# Refining a minibinder against a DUF2258 domain protein

An arginine on a helical face of the target, a DUF2258 domain-containing protein from Thermoproteota, lay where a loop and two helices of a 68-residue minibinder converged. All structures here were predicted, and each outcome came from comparing computed interfaces, with nothing measured.

Target sequence: MPTLNTGLIIAGAYADKARRVLMAQVKGQVDTQEAIRAVGELNKMLFEVLVNEIKADKGDVVRIVIDYDIKDGQIKWNFDTLRLEFFKRVPDEEVNKKVRDALARALGS

Starting binder: GLENFTKEEIEAMIKLLEKRLEKKDLSEEKRKYIEEFIRYLKTGEPDDEKLKEKIEKNIESALYGALN

This is the structural model for those sequences.
């Protein structure tokens, strides 16, 4: 069963990346209309998950993984296999406070 | 935005929407929505600004809704 896997991507780019990966992966196996129809279906569901449910910030990071089949020239998503690895960005202020603290210790101020 | 789609992908979306318009089960409201969607895909400028905003927010989600 083939798998769409975006790798780690910026959450705001989820739809464009899913489309790029799918189009490359199914080239020559389905026509472009079917691939566009199918990625539209996936990206509608990813909108519900990422935007409405998780409420991800566009600068967060995600990996999207889902299995599918191709039958009779049609892509069939197996939504039961949809998995996300989701990484919330730590605010820069919080991170850089730790940077300053670590440097103060190391440099002996 | 449409800048992230290839010409072939845009043509595919238009074809899907044109096929949807041939179905007899469309309400007048949905028929108008699909027609404006096609206009947006062809020209970048639909007549309805609220519709433009909805489509641009998530083009693939808008496509799914139009086809179903």
């Amino acid at each position: 069963m083939p798998t769409l896997n975006t790798g780690l991507i910026i959450a705001g780019a989820y739809a464009d990346k899913a489309r790029r990966v799918l189009m490359a992966q199914v080239k020559g196996q389905v026509d472009t209309q079917e691939a566009i129809r199918a990625v539209g279906e996936l990206n509608k569901m990813l909108f519900e998950v990422l935007v409405n449910e998780i409420k991800a910030d566009k600068g967060d990071v995600v990996r999207i993984v889902i299995d599918y089949d191709i039958k009779d020239g049609q892509i069939k998503w197996n939504f039961d296999t949809l998995r996300l690895e989701f990484f919330k960005r730590v605010p820069d202020e919080e991170v850089n406070k730790k940077v300053r603290d670590a440097l103060a210790r190391a440099l002996g101020s | 935005g449409l800048e992230n789609f290839t010409k072939e992908e845009i043509e595919a979306m238009i074809k899907l929407l044109e096929k949807r318009l041939e179905k007899k089960d469309l309400s007048e409201e949905k028929r108008k929505y699909i027609e404006e969607f096609i206009r947006y895909l062809k020209t970048g400028e639909p007549d309805d600004e609220k519709l433009k905003e909805k489509i641009e927010k998530n083009i693939e989600s808008a496509l799914y809704g139009a086809l179903n």

That arginine, the target's Arg19, formed salt bridges with the binder's Glu9 and Glu60 and met Asn4 and Phe5 in its opening loop. The binder's helix 1 ran along the target's Thr32, Gln33, Ile36 and Arg37, while helix 4 covered the target's Gly40, Glu41, Asn43 and Lys44. Each step made substitutions in the binder and was compared with the running best, initially the starting design.

## Step 1: F5Q and E8L

The binder's Phe5 rested on the target's Arg19, and Glu8 hydrogen-bonded to the target's Thr32. With F5Q and E8L, the model found binding far less likely, and both were dropped. No reliable pose emerged. Losing either the aromatic cover or the hydrogen bond could have been responsible.

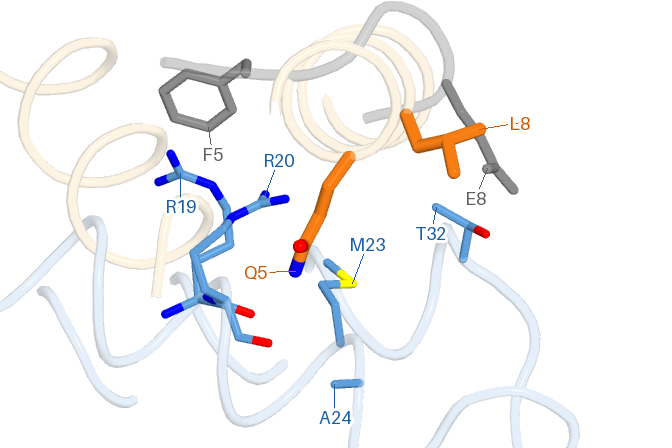
F5Q and E8L near the target's Arg19 and Thr32, with old side chains gray, new ones orange and target residues blue. Dashes in these pictures mark polar contacts in a single prediction; only those that persist from model to model count as bonds in the text.

## Step 2: E9F

E9F replaced the binder glutamate that bridged the target's Arg19 and Arg20 and lay against Ile36. The variant was less likely to bind, by the model, and was discarded. It docked differently, with Phe9 against the target's Glu41, Lys44, Met45 and Phe79. Without its charge pairing, the binder apparently settled for another, partly hydrophobic patch.

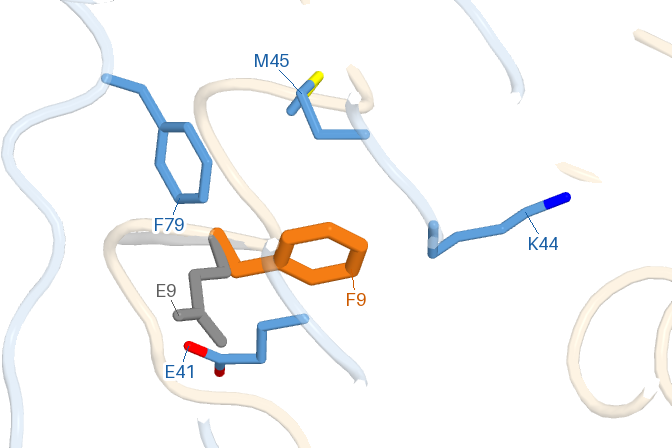
E9F with the target's Glu41, Lys44, Met45 and Phe79.

## Step 3: E9L and K19A

E9L removed the same salt bridges, while K19A shortened the binder lysine that hydrogen-bonded to the target's Gln33. Predicted binding became far less likely, so neither stayed. The model could not place the binder with confidence. Leucine cannot balance arginine's charge, though the missing lysine may also have mattered.

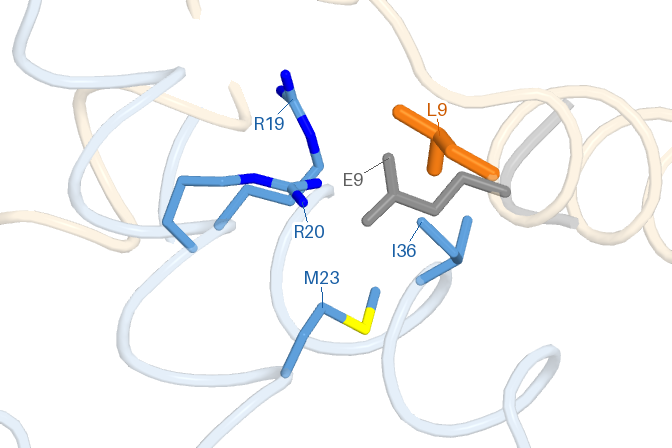
E9L beside the target's Arg19, Arg20 and Ile36.

## Step 4: K15E and E60D

K15E reversed the charge of a binder residue lying on the target's Gln33. E60D shortened the acid that bridged the target's Arg19 and touched Gly40 and Asn43. The model rated this pair more likely to bind, making it the running best.

Glu15 added a hydrogen bond to Gln33, while Asp60 stayed against Gly40 and Asn43 but lost the salt bridge. The new bond or the more compact acid may have helped; their effects were not separated.

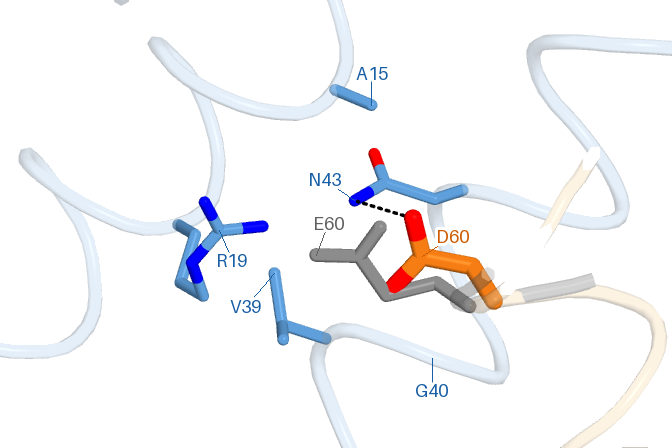
E60D among the target's Arg19, Gly40 and Asn43.

## Step 5: E9K and N58H

E9K put a positive charge in place of the acid facing the target's Arg19 and Arg20. N58H changed a binder loop residue that grazed the target's Tyr14 and Phe47. By the model, binding was far less likely, and both were rejected. No dependable pose remained, plausibly because the arginines repelled the lysine, although the histidine's share was unknown.

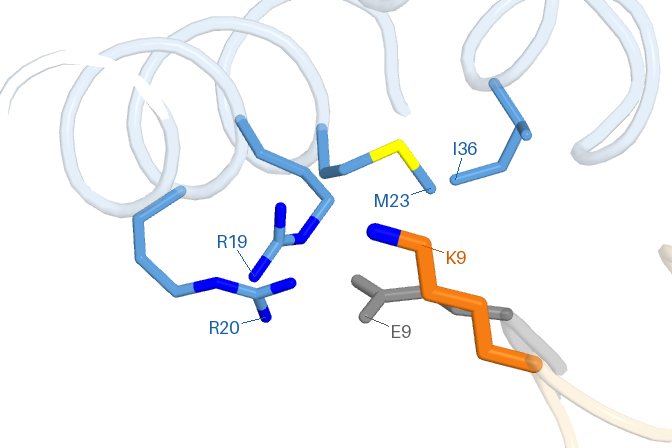
E9K near the target's Arg19 and Arg20.

## Step 6: E15Y and D60Q

The binder's Glu15 hydrogen-bonded to the target's Gln33, and Asp60 sat against the target's Gly40 and Asn43. E15Y with D60Q proved less likely to bind in the model and was set aside.

Tyr15 touched Gln33 without the hydrogen bond. Gln60 left Gly40 and hydrogen-bonded to the target's Arg19, while the binder's Asn58 bonded to the target's Tyr14. These gains perhaps could not offset removing two acids near an arginine-rich surface.

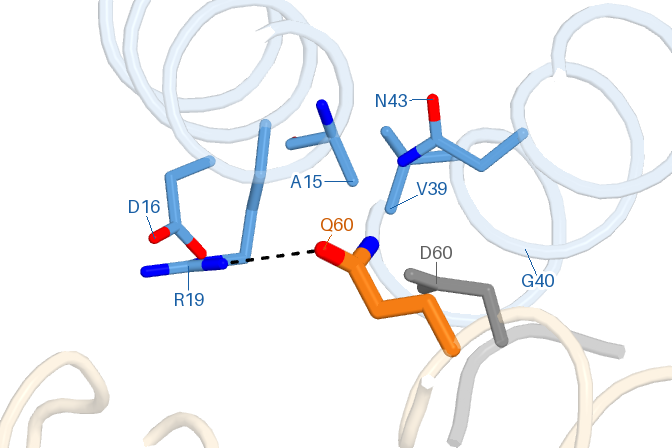
D60Q with the target's Arg19, Gly40 and Asn43.

## Step 7: A62V

A62V enlarged a residue in the binder's helix 4 that had no lasting target contact. The predicted likelihood of binding was essentially unchanged, and the running best stood. Valine also stayed clear of the target, which probably explained the indifference.

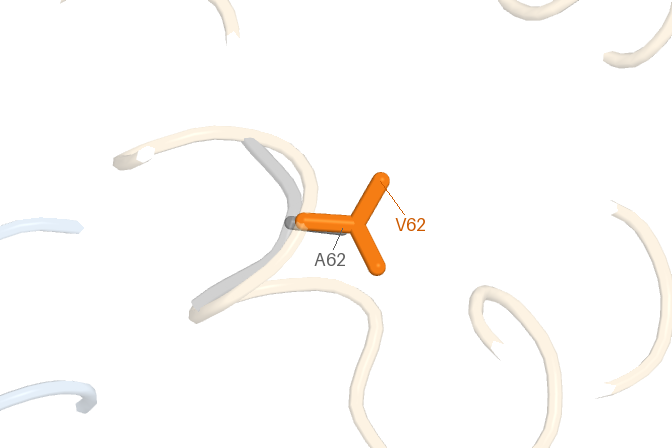
A62V, with no target residue near enough to draw.

## Step 8: L63M and Y64N

The binder's Leu63 only brushed the target's Ile36, whereas Tyr64 lay on the target's Glu41 and Lys44. L63M and Y64N left the design far less likely to bind, by the model, and were not kept.

Met63 remained marginal, and Asn64 merely skimmed Gly40 and Lys44. Elsewhere, the binder's Asn4 traded the target's Asp16 for Arg20, and Ala12 lost Ile36. Removing the broad ring probably loosened the fit.

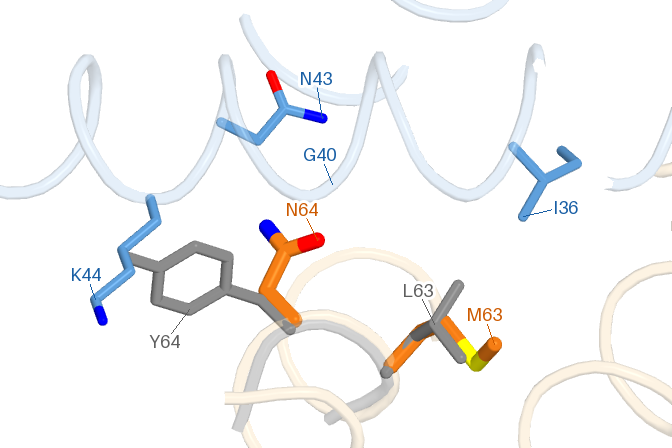
Y64N and L63M near the target's Ile36, Gly40 and Lys44.

## Step 9: E15K, P46A and A62V

E15K restored the binder's original lysine in place of the glutamate bonded to the target's Gln33. P46A and A62V changed positions without steady target contacts. Together they made binding more likely, by the model, and all three entered the running best.

Lys15 touched Gln33 without a hydrogen bond, and Ala46 and Val62 stayed off the target, so the contacts did not explain the gain. A62V had been neutral alone, and Glu15's bond was evidently dispensable here.

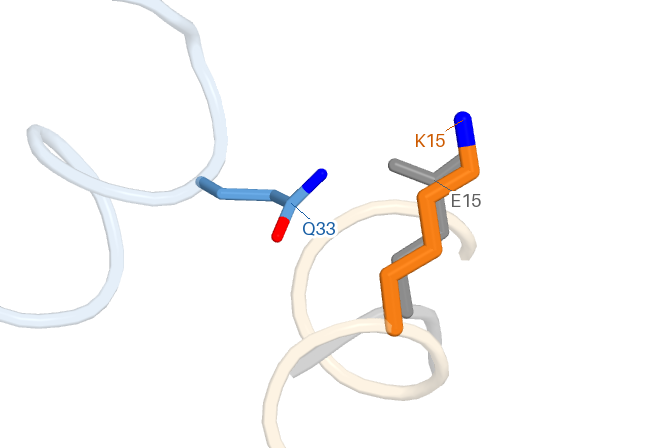
E15K beside the target's Gln33.

## Step 10: M13L and Y64D

M13L altered a binder residue at the fringe of the target's Ile36. Y64D replaced the ring now spanning the target's Glu41, Lys44 and Met45. The model judged the result far less likely to bind, and it was abandoned.

Leu13 stayed peripheral, Asp64 made no steady contact, and the pose shifted. A short acid probably could not cover the ring's patch and may have been repelled by Glu41.

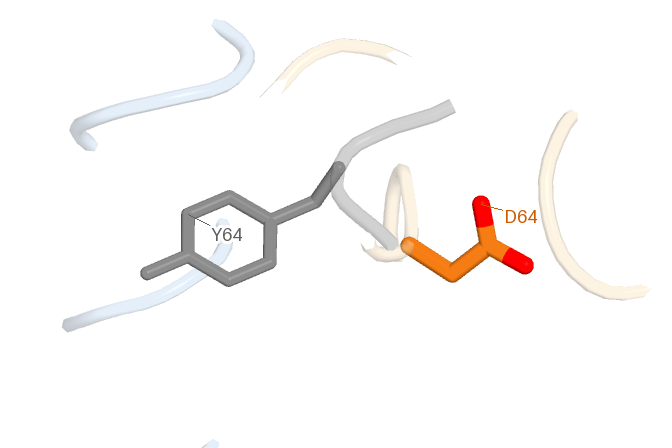
Y64D, with no target residue close enough to show.

## Step 11: N4A, Y64F and L67A

The binder's Asn4 hydrogen-bonded to the target's Asp16, Tyr64 covered Glu41, Lys44 and Met45, and Leu67 grazed the target's Arg37. Combining N4A, Y64F and L67A made predicted binding far less likely, and none was retained.

Ala4 kept a backbone hydrogen bond to the target's Arg19 but lost Asp16. Phe64 touched Gly40, Glu41 and Lys44 without Met45, and Ala67 settled against Arg37. The missing amide or hydroxyl may have mattered, but no single cause was isolated.

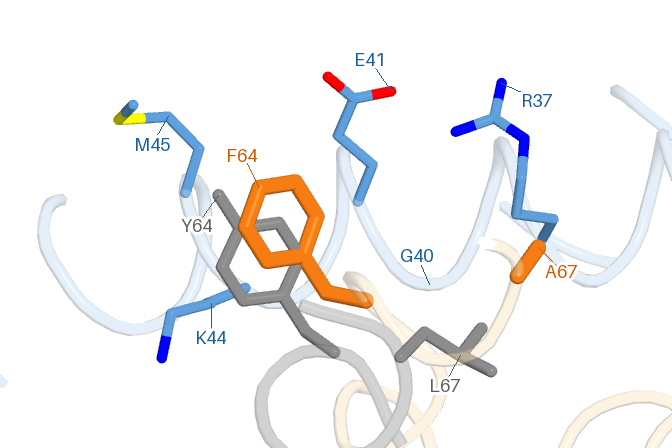
Y64F and L67A with the target's Arg37, Glu41, Lys44 and Met45.

## Step 12: F5Y, E9S and K15Q

F5Y added a hydroxyl to the binder ring on the target's Arg19, E9S removed the acid bridging Arg19 and Arg20, and K15Q neutralized the lysine on the target's Gln33. This variant was far less likely to bind, by the model, and went no further. Its placement was uncertain. Given the earlier substitutions of Glu9, the short, neutral serine was the main suspect.

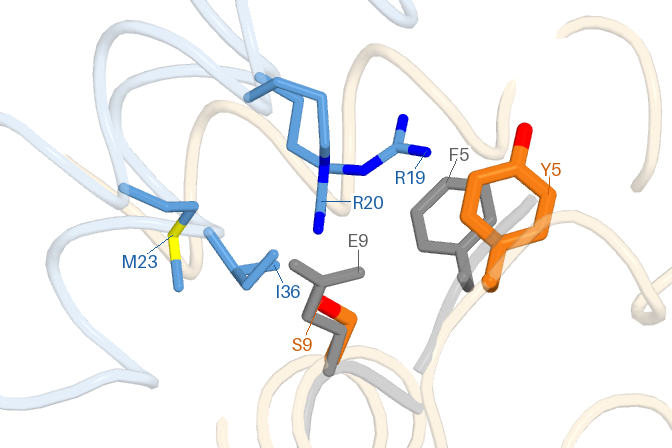
E9S and F5Y near the target's Arg19 and Arg20.

## Step 13: A12L, D60E and Y64S

The binder's Ala12 nestled among the target's Thr32, Gln33 and Ile36, Asp60 met Gly40 and Asn43, and Tyr64 covered Glu41, Lys44 and Met45. With A12L, D60E and Y64S, the modelled chance of binding fell sharply, and the running best held. No trustworthy pose resulted. Leucine may have crowded helix 1 while serine left the ring's patch bare.

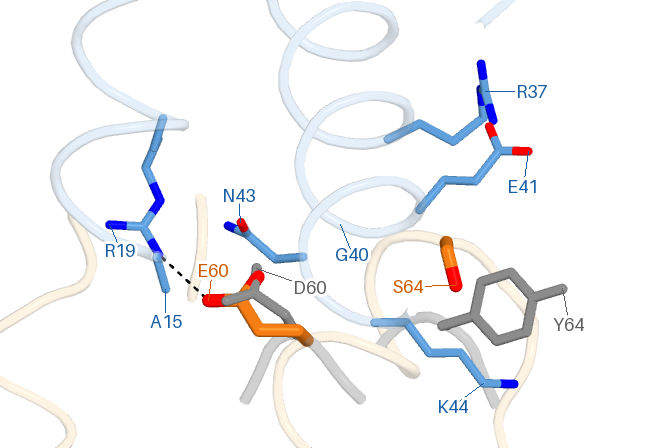
D60E and Y64S near the target's Arg19, Gly40, Glu41 and Lys44.

## Step 14: E8L

E8L alone replaced the binder glutamate that hydrogen-bonded to the target's Thr32. The model found it far less likely to bind, so Glu8 stayed. The binder had no convincing pose, showing that this substitution could have sufficed for the result of step 1. Leucine offers neither a bonding partner for threonine nor a negative charge, and either loss may have counted.

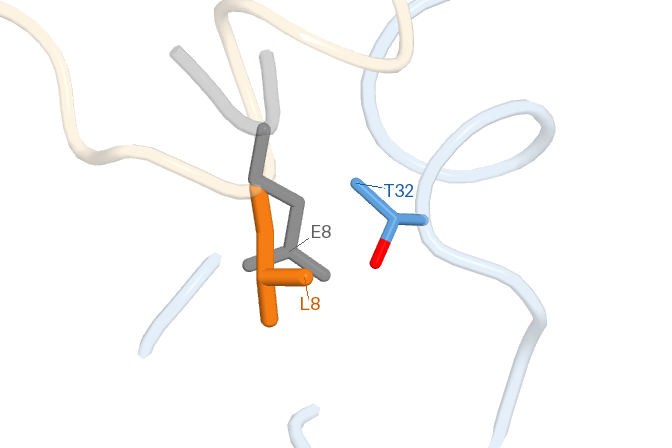
E8L beside the target's Thr32.

## Step 15: I59P

I59P changed a residue at the start of the binder's helix 4 that had no steady target contact. Binding became more likely, by the model, and the proline joined the running best.

Pro59 also stayed off the target, but neighboring Asp60 gained a salt bridge to the target's Arg19. The binder's Asn4 lost its backbone bond to Arg19, and Asn58 left the target's Phe47. Proline often suits a helix's first turn and may have positioned the aspartate.

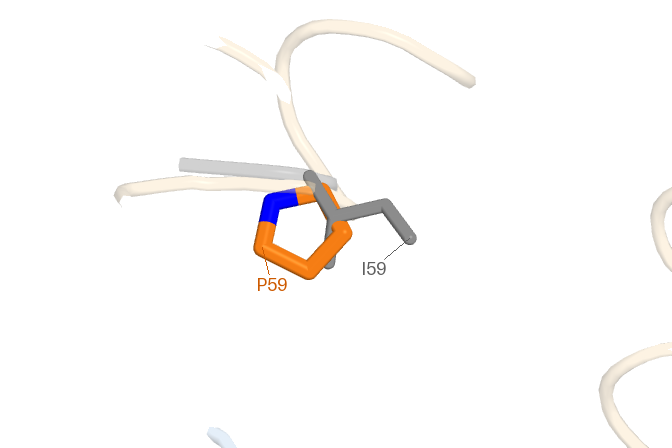
I59P, with no target residue within drawing range.

## Step 16: N4D

The binder's Asn4 hydrogen-bonded to the target's Asp16 and, through a backbone bond, to Arg20. N4D was about as likely to bind, by the model, and was not adopted.

Asp4 still touched Asp16, now bringing like charges together. The binder's Glu9 lost its bridge to the target's Arg19, and Asp60 its hydrogen bond to Asn43. The contacts did not explain why this cost so little.

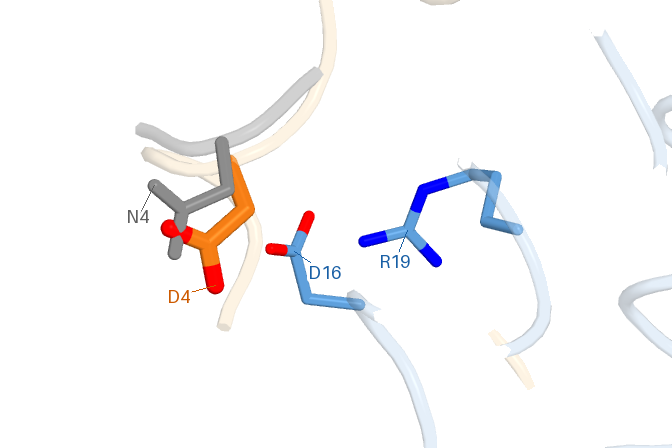
N4D near the target's Asp16 and Arg19.

## Step 17: F5E, K19S and Y64W

F5E replaced the binder ring on the target's Arg19, K19S shortened the lysine bonded to Gln33, and Y64W enlarged the ring over Glu41, Lys44 and Met45. The model considered binding far less likely, and all were dropped.

Glu5 bridged the target's Arg19 but approached the negative Asp16, while the binder's Glu9 lost its own bridge to Arg19. Ser19 lost contact, and Trp64 touched Gly40 instead of Met45. The new acid may simply have competed with Glu9, amid other losses.

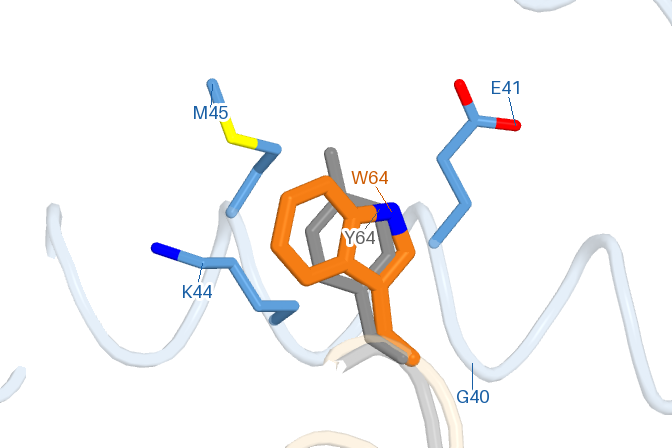
Y64W with the target's Gly40, Glu41, Lys44 and Met45.

## Step 18: E8L, E9D and K15Y

By now the binder's Glu8 only grazed the target's Thr32, while Glu9 bridged Arg19 and Arg20 and Lys15 lay on Gln33. E8L, E9D and K15Y gave a design far less likely to bind in the model, and it was rejected.

Leu8 and Tyr15 made no steady contacts, and Asp9 hardly reached the arginines. Aspartate was probably too short, although E8L had already been damaging alone.

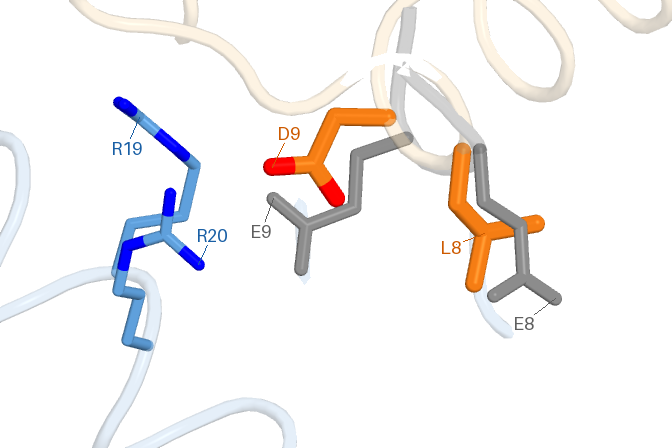
E9D and E8L near the target's Arg19 and Arg20.

## Step 19: N4D, A12L and S61P

The binder's Asn4 bonded to the target's Asp16, Ala12 fitted against Thr32, Gln33 and Ile36, and Ser61 brushed Lys44 and Phe47. N4D, A12L and S61P made binding far less likely, by the model, and were discarded. No confident docking was found. Since N4D alone had been neutral, crowding by leucine or a proline disturbing helix 4 seemed likelier causes.

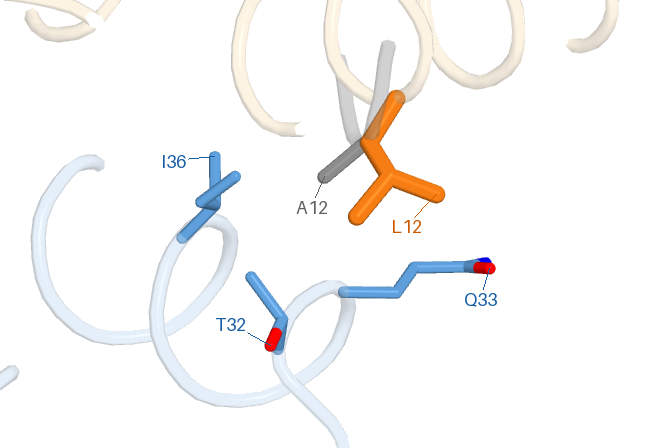
A12L among the target's Thr32, Gln33 and Ile36.

## What the target wants from a binder

The best design came from step 15 and differed from the start by P46A, I59P, E60D and A62V. It had a confidently predicted interface and was far more likely to bind than the starting design, by the model.

Final binder: GLENFTKEEIEAMIKLLEKRLEKKDLSEEKRKYIEEFIRYLKTGEADDEKLKEKIEKNPDSVLYGALN

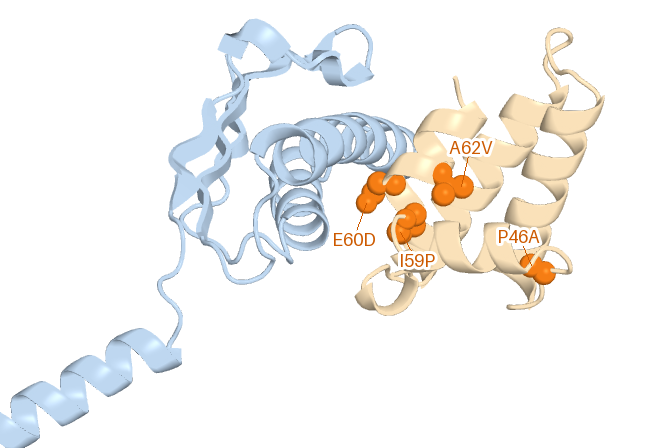
The final complex, with the target pale blue, the binder pale orange and side chains differing from the start as orange spheres.

The predictions favored acids around the target's Arg19: glutamate at binder position 9, long enough to reach Arg20 too, and aspartate at 60, preceded by proline. Phe5 covered the same arginine. They also favored a small Ala12 against the target's Thr32, Gln33 and Ile36, with Lys15, Leu16 and Lys19 of the binder around Gln33, and Tyr64 over the target's Glu41, Lys44 and Met45. Support for Phe5, Ala12, Lys19 and Tyr64 came only from combined substitutions, and Leu16 was never varied. Binder position 4 accepted asparagine or aspartate.

The clearest changes to avoid, by the model, were replacing Glu9 and putting leucine at position 8, even though Glu8 ended at the interface's edge. Every variant that enlarged Ala12 or replaced Tyr64, even with another aromatic residue, was also predicted to be far less likely to bind.